# Fitting a nanobody to a helical face of ferredoxin

A helical surface that mixes greasy and charged side chains poses a chemical problem: a binder must cover the nonpolar patches without stranding the neighbouring charges away from water. The target here, a ferredoxin from Turicibacter, presented such a surface to a 112-residue nanobody.

Target sequence: MSTRYQECVDECLACMKACNFCFNACLIDDHMEPFAHCIHLTKDCADICSFVAKALSSQTNFKNQLCQVCAEICRVCSVECMKHAHTYQHCLRCAQACESCAIACDKVLEVY

Starting nanobody: EVQLVESGGGLVQAGGSLRLSCVASGITSGGHAMAWYRQPPGNERDWVATISPRITQYADSVKGRFTVSRDNAKNTLYLQMNSLEPEDTATYYCWDLRNVIWGQGTLVTVSS

Structure prediction before any mutation:
């Protein structure tokens, strides 16, 4: 597995963990309403990252399609979490993990 | 050493325009998310806008009036502010997600 593939798998796993933590933290917060989009997006992001890590580890034939979708979802999730990152550590960590994952997915795509 | 330096603030009448700049040094601004925040007098910092590859987002209070952009050759982030209102009075900060750093801020005062 190339260095780009291994890096992408590692970043997807880190992003899945950060997104799941953020999802739960947003759900149990007394101020749940401002986090509605964050809750939905972190769930979607964790799910796609988990799937892509598994698929790349098993040498999928669909790496380009999966990495493209994963990068898009991760960037949308990152930007949403950034709205709260000044105040909430779990949003900051999630935003950072999602951006790192999106960058790693882009490297697999060999974007010009 | 990573630094962000904001400029372009000043006093402007309601309905006016200003363009803020944030020059980054010690990092490349391209490929990563950067944001504008503002801190009204006596209040917490609020998110204003985010730019990342292929995505821009704005707080509801500034949509249609503010535009975030960047010039990667100059390593500079911009915030074009149109139709300014007294409620836009704040110190404006640029912020980098990857390094979690703030600039020193630039004061914008919008008079009635």
């Amino acid at each position: 597995m190339s260095t780009r593939y291994q890096e992408c798998v590692d970043e997807c796993l880190a992003c899945m963990k950060a997104c799941n933590f953020c999802f739960n933290a947003c759900l149990i917060d007394d101020h749940m309403e401002p986090f509605a989009h964050c809750i939905h997006l972190t769930k979607d992001c964790a799910d796609i990252c988990s799937f892509v890590a598994k698929a790349l580890s098993s040498q999928t034939n669909f790496k380009n399609q999966l990495c493209q979708v994963c990068a898009e979802i991760c960037r949308v999730c990152s930007v949403e979490c950034m709205k709260h990152a000044h105040t909430y550590q779990h949003c900051l960590r999630c935003a950072q993990a999602c951006e790192s994952c999106a960058i790693a997915c882009d490297k697999v795509l060999e974007v010009y | 050493e990573v630094q962000l330096v904001e400029s372009g603030g000043g006093l402007v009448q309601a309905g006016g325009s200003l363009r803020l700049s944030c020059v980054a040094s010690g990092i490349t601004s391209g490929g990563h998310a950067m944001a504008w925040y503002r801190q009204p007098p006596g209040n917490e910092r609020d998110w204003v806008a985010t730019i990342s590859p292929r995505i821009t987002q704005y707080a509801d209070s500034v949509k249609g009036r503010f535009t975030v952009s960047r010039d990667n050759a100059k390593n500079t982030l911009y915030l074009q502010m149109n139709s300014l209102e007294p409620e836009d009075t704040a110190t404006y900060y640029c912020w980098d997600l990857r390094n979690v750093i703030w600039g020193q801020g630039t004061l914008v005062t919008v008079s009635s």

All structures and outcomes below are model-based predictions, and none has been tested experimentally. Residues are numbered sequentially along each chain, not by an antibody scheme.

In the starting model, the nanobody's CDR2 loop lay against target Arg75, Val76 and Val79, while CDR1 reached target Met82 and Glu99. From CDR3, Trp95, Leu97 and Val100 together covered target Met82, Leu92, Ala95 and Gln96. Framework residues Tyr37, Trp47 and Trp102 met the target from Met82 to His86.

Each step made replacements in the nanobody and was compared with the parent sequence, the best design up to that point.

## Step 1

Our calculations indicated that Ala33Gly + Pro53Ala + Gln57Glu was neutral toward complex formation. In CDR1, glycine gave up alanine's contact with target Met82 but kept the backbone hydrogen bond to target Glu99, which needs no side chain. In CDR2, Ala53 and Glu57 still touched target Arg75 and Val79, respectively. Binder Arg98 gained a salt bridge to target Glu99. The parent sequence was retained.

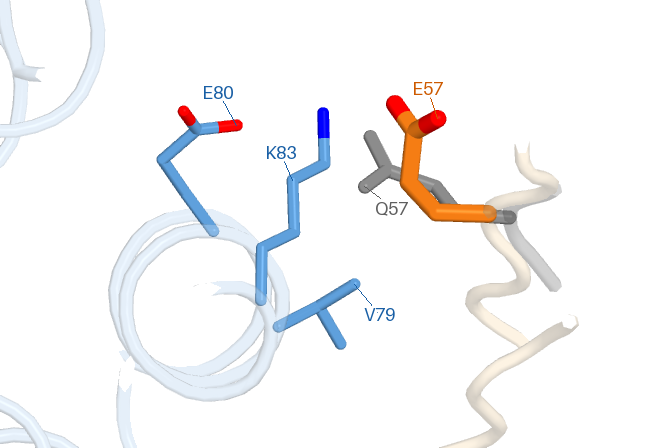
Gln57Glu near target Val79, Glu80 and Lys83, with the old side chain gray, the new one orange and target residues blue. Only one of the repeated predictions is pictured each time, with dashes for its possible hydrogen bonds; the description keeps to bonds found in a majority of the models.

## Step 2

For mutant Ala33Gly + Ser52Lys + Pro53Ala, predicted binding was greatly diminished. No reliable complex emerged. Since Gly33 and Ala53 had been tolerated in step 1, albeit alongside Glu57, suspicion fell on Lys52. The original serine only grazed target Arg75 and Val79, and a long cation there might be repelled by the arginine.

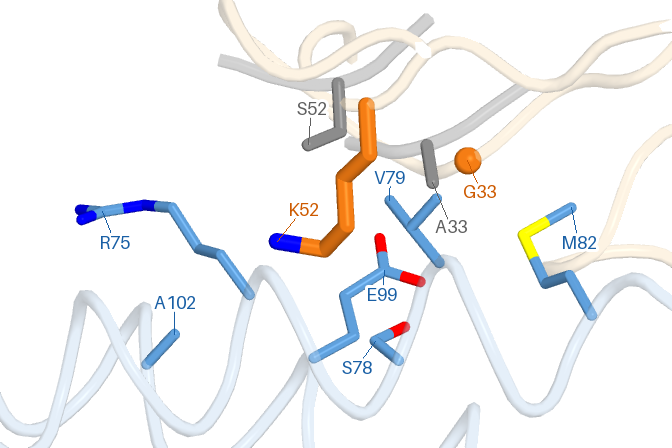
Ser52Lys and Ala33Gly, with target Arg75, Val79, Met82 and Glu99.

## Step 3

With Thr50Arg + Gln57Met + Arg98Tyr, computed binding came out far weaker than for the parent sequence. The model could not place the nanobody with confidence. Thr50 in CDR2 had rested on target Val79 and Met82, a nonpolar spot that seems ill suited to arginine. The changes at Gln57, also on target Val79, and Arg98, near target Glu99, could have contributed too.

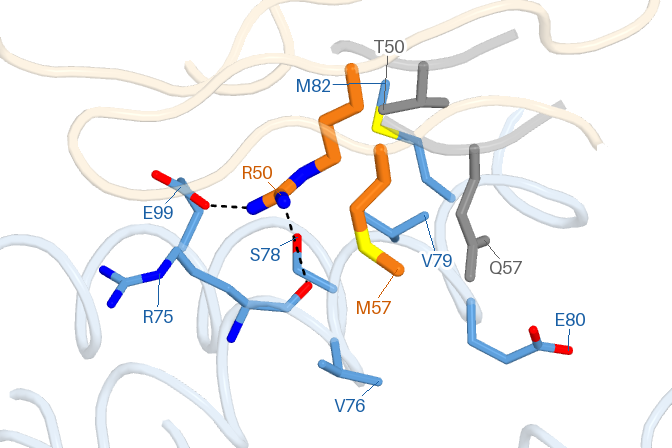
Thr50Arg and Gln57Met, with target Val79, Glu80 and Met82.

## Step 4

The calculations indicated that Ala33Trp + Thr50Arg strongly disfavored complex formation. Again the binding geometry was unresolved. Both original side chains were small and lay against target Met82, so two bulky substitutes plausibly left the surfaces unable to meet.

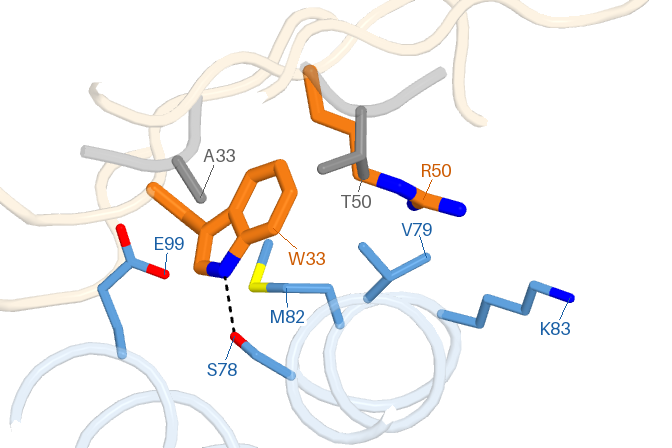
Ala33Trp and Thr50Arg, with target Ser78, Val79 and Met82.

## Step 5

For mutant Pro53Ser + Arg54Leu + Leu97Ile, modelled binding dropped sharply. Ser53 hydrogen-bonded to target Arg75. Leu54 lay against target Glu72 and Arg75, removing a repulsion from that arginine but also a salt bridge to target Asp106. Ile97 kept leucine's partners, target Met82, Ala95, Gln96 and Glu99. Branching nearer the backbone might have spoiled its fit, but the contacts did not explain so large a loss.

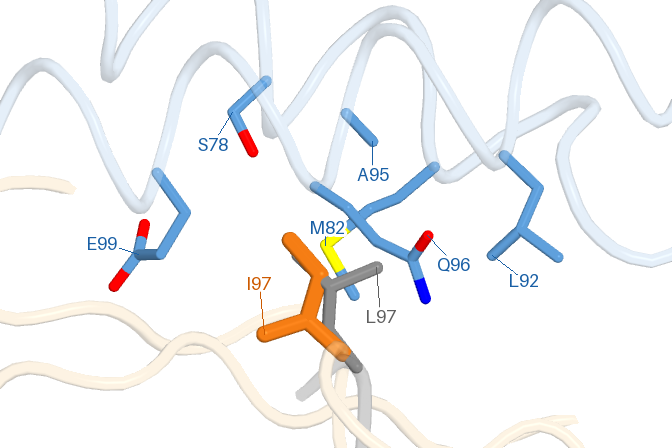
Leu97Ile among target Met82, Ala95, Gln96 and Glu99.

## Step 6

With Ala33Gln + Pro53Leu, predicted binding came out weaker than for the parent sequence. Gln33 kept alanine's contacts, reached target Val79 and added a hydrogen bond to target Ser78. Leu53 leaned on target Arg75 as proline had. Extra contacts need not mean a better fit: burying an amide costs hydration, and position 33 may have had little room.

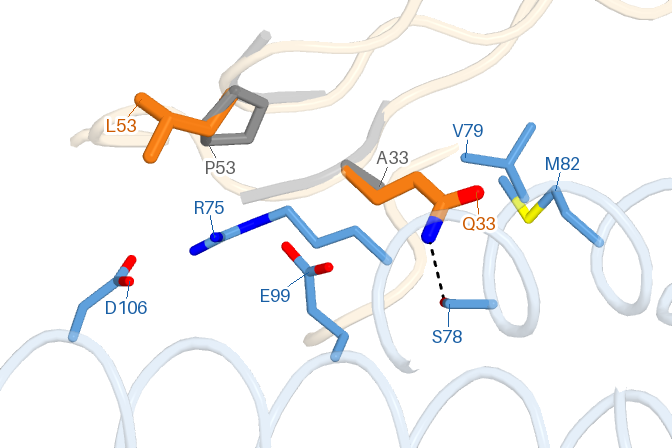
Ala33Gln and Pro53Leu, with target Arg75, Ser78, Val79 and Met82.

## Step 7

Our calculations indicated that His32Leu + Ile55Val + Gln57Asp disfavored complex formation. Leu32 in CDR1 only brushed target Glu99, against which histidine had packed. Val55 held target Arg75 but lost Val76 and Val79, while Asp57 stayed on target Val79. The thinner coverage may have accounted for the decline.

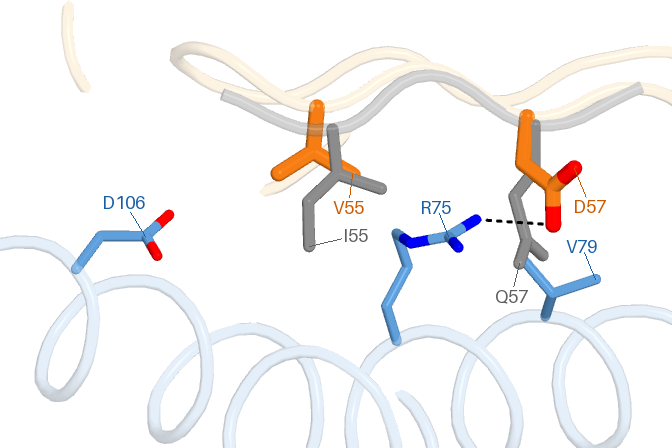
Ile55Val and Gln57Asp, with target Arg75 and Val79 and the old binder laid onto the new pose.

## Step 8

For mutant His32Leu + Ser52Glu + Ile55Val, computed binding was diminished. Glu52 formed a salt bridge with target Arg75 but also approached target Glu99, so a charge here could attract one neighbour while repelling the other. Leu32 again made scant contact, Val55 missed target Val76, and binder Pro53 left target Arg75.

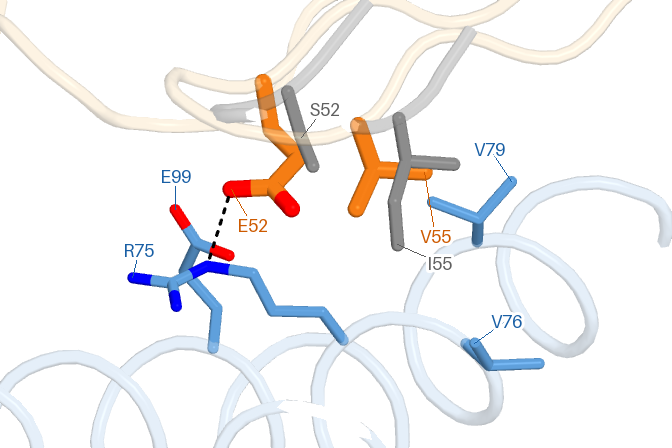
Ile55Val and Ser52Glu, with target Arg75, Val76, Val79 and Glu99.

## Step 9

With Pro53Gln + Leu97Phe, predicted binding came out much weaker than for the parent sequence. No dependable model of the complex was obtained. Leu97 had nestled among target Met82, Ala95, Gln96 and Glu99, where a rigid ring might not fit. Together with step 5, this suggested a site particular about shape, although position 53 changed both times.

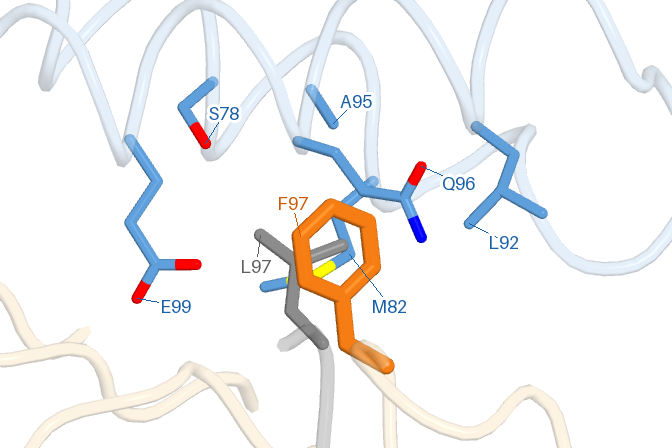
Leu97Phe, with target Met82, Leu92, Ala95, Gln96 and Glu99.

## Step 10

The calculations indicated that Met34Leu + Arg54Glu + Ile55Leu disfavored complex formation. Position 34 in CDR1 lost its faint contact with target Met82. Glu54 gave up the salt bridge to target Asp106 and, despite its complementary charge, scarcely reached target Arg75. Leu55 kept the two target valines but, like binder Pro53, lost Arg75, suggesting a looser CDR2.

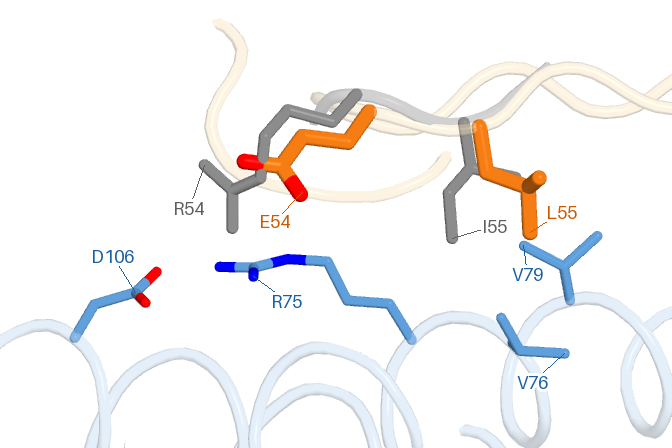
Ile55Leu and Arg54Glu, with target Arg75, Val76, Val79 and Asp106.

## Step 11

For mutant Ser52Ala + Arg54Gln, predicted binding was preserved. Ala52 remained marginal, just reaching target Val79. Gln54 shed both the attraction to target Asp106 and the repulsion from target Arg75, which may have roughly cancelled. Binder Gln57 gained a hydrogen bond to target Lys83, while Pro53 lost target Arg75. The parent sequence stayed.

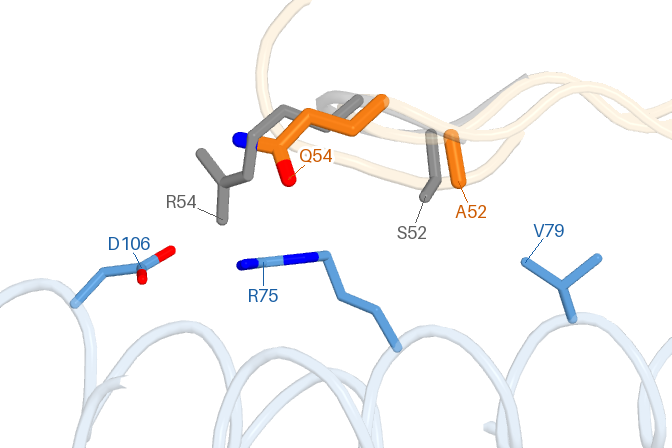
Arg54Gln and Ser52Ala, with target Arg75, Val79 and Asp106.

## Step 12

With Gly31Ala + Ser52Ile + Pro53Val, modelled binding came out about equal to that of the parent sequence. Ala31 in CDR1 settled against target Ile103, Ile52 against target Arg75 and Val79, and Val53 took over proline's contact with that arginine. Position 52 apparently had room for a larger nonpolar group, but this combination was not carried forward.

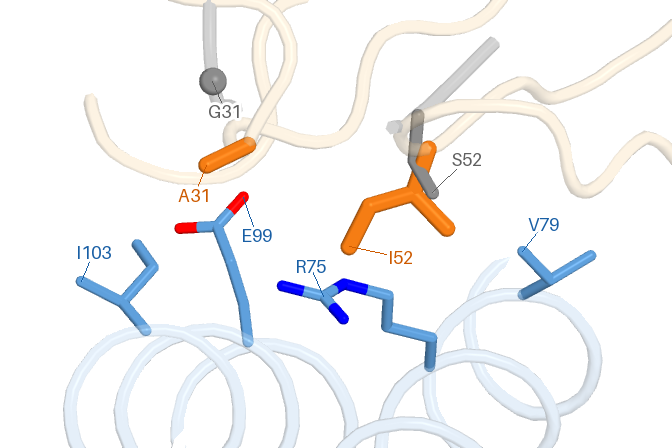
Ser52Ile and Gly31Ala, with target Arg75, Val79 and Ile103.

## Step 13

Our calculations indicated that Gln57Asn + Arg98Tyr strongly disfavored complex formation. Asn57 still touched target Val79, and Tyr98 in CDR3 lay against target Glu99, which arginine had only skimmed. The contacts alone offered no explanation. One possibility, consistent with step 3, was that removing a positive charge near that glutamate was costly.

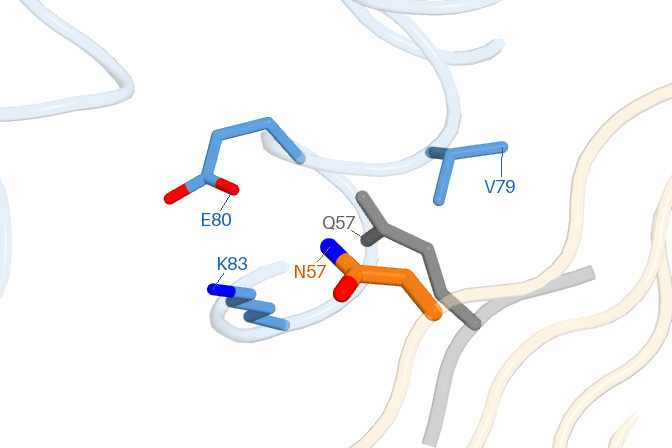
Gln57Asn beside target Val79, Glu80 and Lys83.

## Step 14

For mutant Met34Trp + Thr50Leu + Ser52Glu, expected binding was diminished. Trp34 stayed as remote from target Met82 as methionine had been. Leu50 added target Lys83 to its Val79 and Met82 contacts, and Glu52 lay against target Arg75 without a salt bridge. Crowding at 50 or the charge at 52 might have outweighed the added packing.

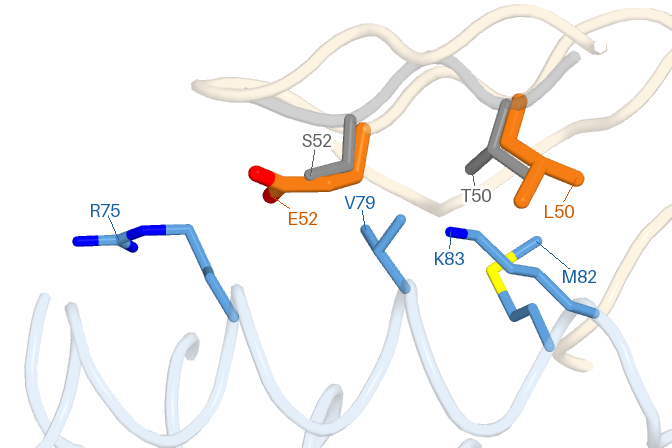
Thr50Leu and Ser52Glu, with target Arg75, Val79, Met82 and Lys83.

## Step 15

With His32Arg + Ala33Gly + Gln57Glu, predicted binding came out stronger than for the parent sequence, and this design became the new parent. Arg32 hardly touched target Glu99, Gly33 kept only its backbone hydrogen bond to that residue, and Glu57 remained on target Val79. The contacts did not account for the gain, though longer-range attraction between Arg32 and the glutamate was conceivable. Step 1 shared two of these replacements, so Arg32, the retained Pro53, or both probably made the difference.

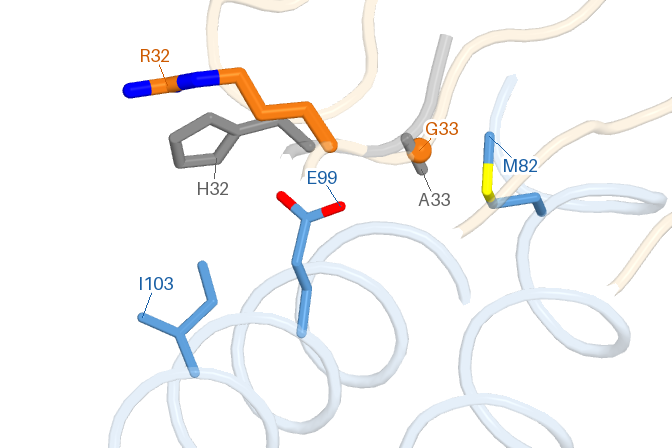
Ala33Gly and His32Arg, with target Met82, Glu99 and Ile103.

## Step 16

The calculations indicated that Arg32Met + Gly33His + Ser52Gln strongly disfavored complex formation. Met32 remained peripheral, and Gln52 hydrogen-bonded to the backbone of target Arg75. His33 pressed on target Ser78, Val79, Met82 and Glu99, bonding to the serine but losing the backbone hydrogen bond to the glutamate. Binder Thr50 also lost target Met82, as though the ring had wedged the surfaces apart.

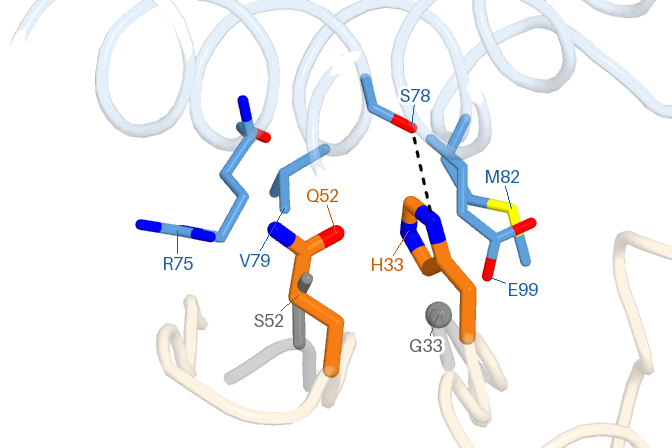
Gly33His and Ser52Gln, with target Arg75, Ser78, Val79, Met82 and Glu99.

## Step 17

For mutant Thr50Ala + Pro53Ala, computed binding was enhanced, and both replacements entered the parent sequence. Ala50 released target Val79 but kept Met82, and Ala53 still touched target Arg75. Binder Ser52 gained a hydrogen bond to target Glu99. Smaller side chains may have let CDR2 seat more closely, consistent with the poor showing of designs with arginine or leucine at 50.

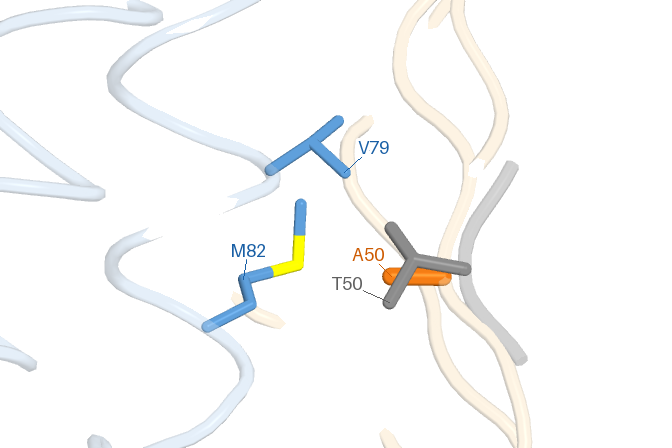
Thr50Ala beside target Val79 and Met82.

## Step 18

With Thr28Ile + Ser52Leu + Ile55Val, predicted binding came out stronger than for the parent sequence, and all three were kept. Position 28 in CDR1 made no lasting target contact before or after. Leu52 traded serine's hydrogen bonds to target Arg75 and Glu99 for packing against both, perhaps suiting a spot between opposite charges. Unlike in steps 7 and 8, Val55 kept target Arg75, Val76 and Val79, so its fit seemed to depend on its neighbours. Binder Ala53 lost target Arg75, and Glu57 approached the like charge of target Glu80.

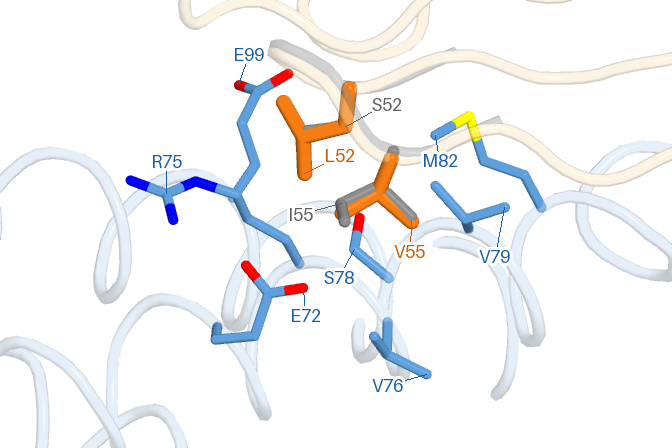
Ser52Leu and Ile55Val, with target Arg75, Val76, Val79 and Glu99.

## What this target asks of a binder

The best design came from step 18. It had a confidently modelled interface and was predicted to bind far better than the starting nanobody, from which it differed by Thr28Ile + His32Arg + Ala33Gly + Thr50Ala + Ser52Leu + Pro53Ala + Ile55Val + Gln57Glu.

Final sequence: EVQLVESGGGLVQAGGSLRLSCVASGIISGGRGMAWYRQPPGNERDWVAAILARVTEYADSVKGRFTVSRDNAKNTLYLQMNSLEPEDTATYYCWDLRNVIWGQGTLVTVSS

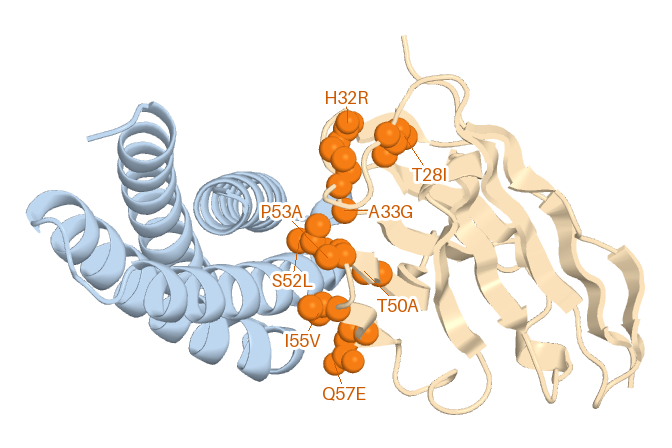
The final complex, with the target pale blue, the binder pale orange and side chains that differ from the start as orange spheres.

Replacements always came in groups, so preferences at single positions remain inferences. The predictions favored keeping the nonpolar core, with binder Trp95, Leu97 and Val100 over target Met82 and Leu92. Around it, binder Tyr37 hydrogen-bonded to the backbone of target Met82, Trp47 met target Lys83, and Trp102 met target His86. These framework residues, Trp95 and Val100 were never varied.

Facing target Met82, the predictions favored small residues: glycine at 33, whose backbone bonded to target Glu99, and alanine at 50. Near target Arg75, Val76 and Val79, they favored aliphatic side chains, leucine at 52 and valine or isoleucine at 55. Charges were accommodated where they found partners, binder Arg98 with target Glu99 and binder Glu57 with target Lys83, despite nearby Glu80.

The predictions argued against bulk at 33 or 50, charged or long polar side chains at 52, shorter side chains at 57, isoleucine or phenylalanine at 97, and tyrosine at 98. Overall, they favored a close, uncrowded fit to these helices over simply adding contacts.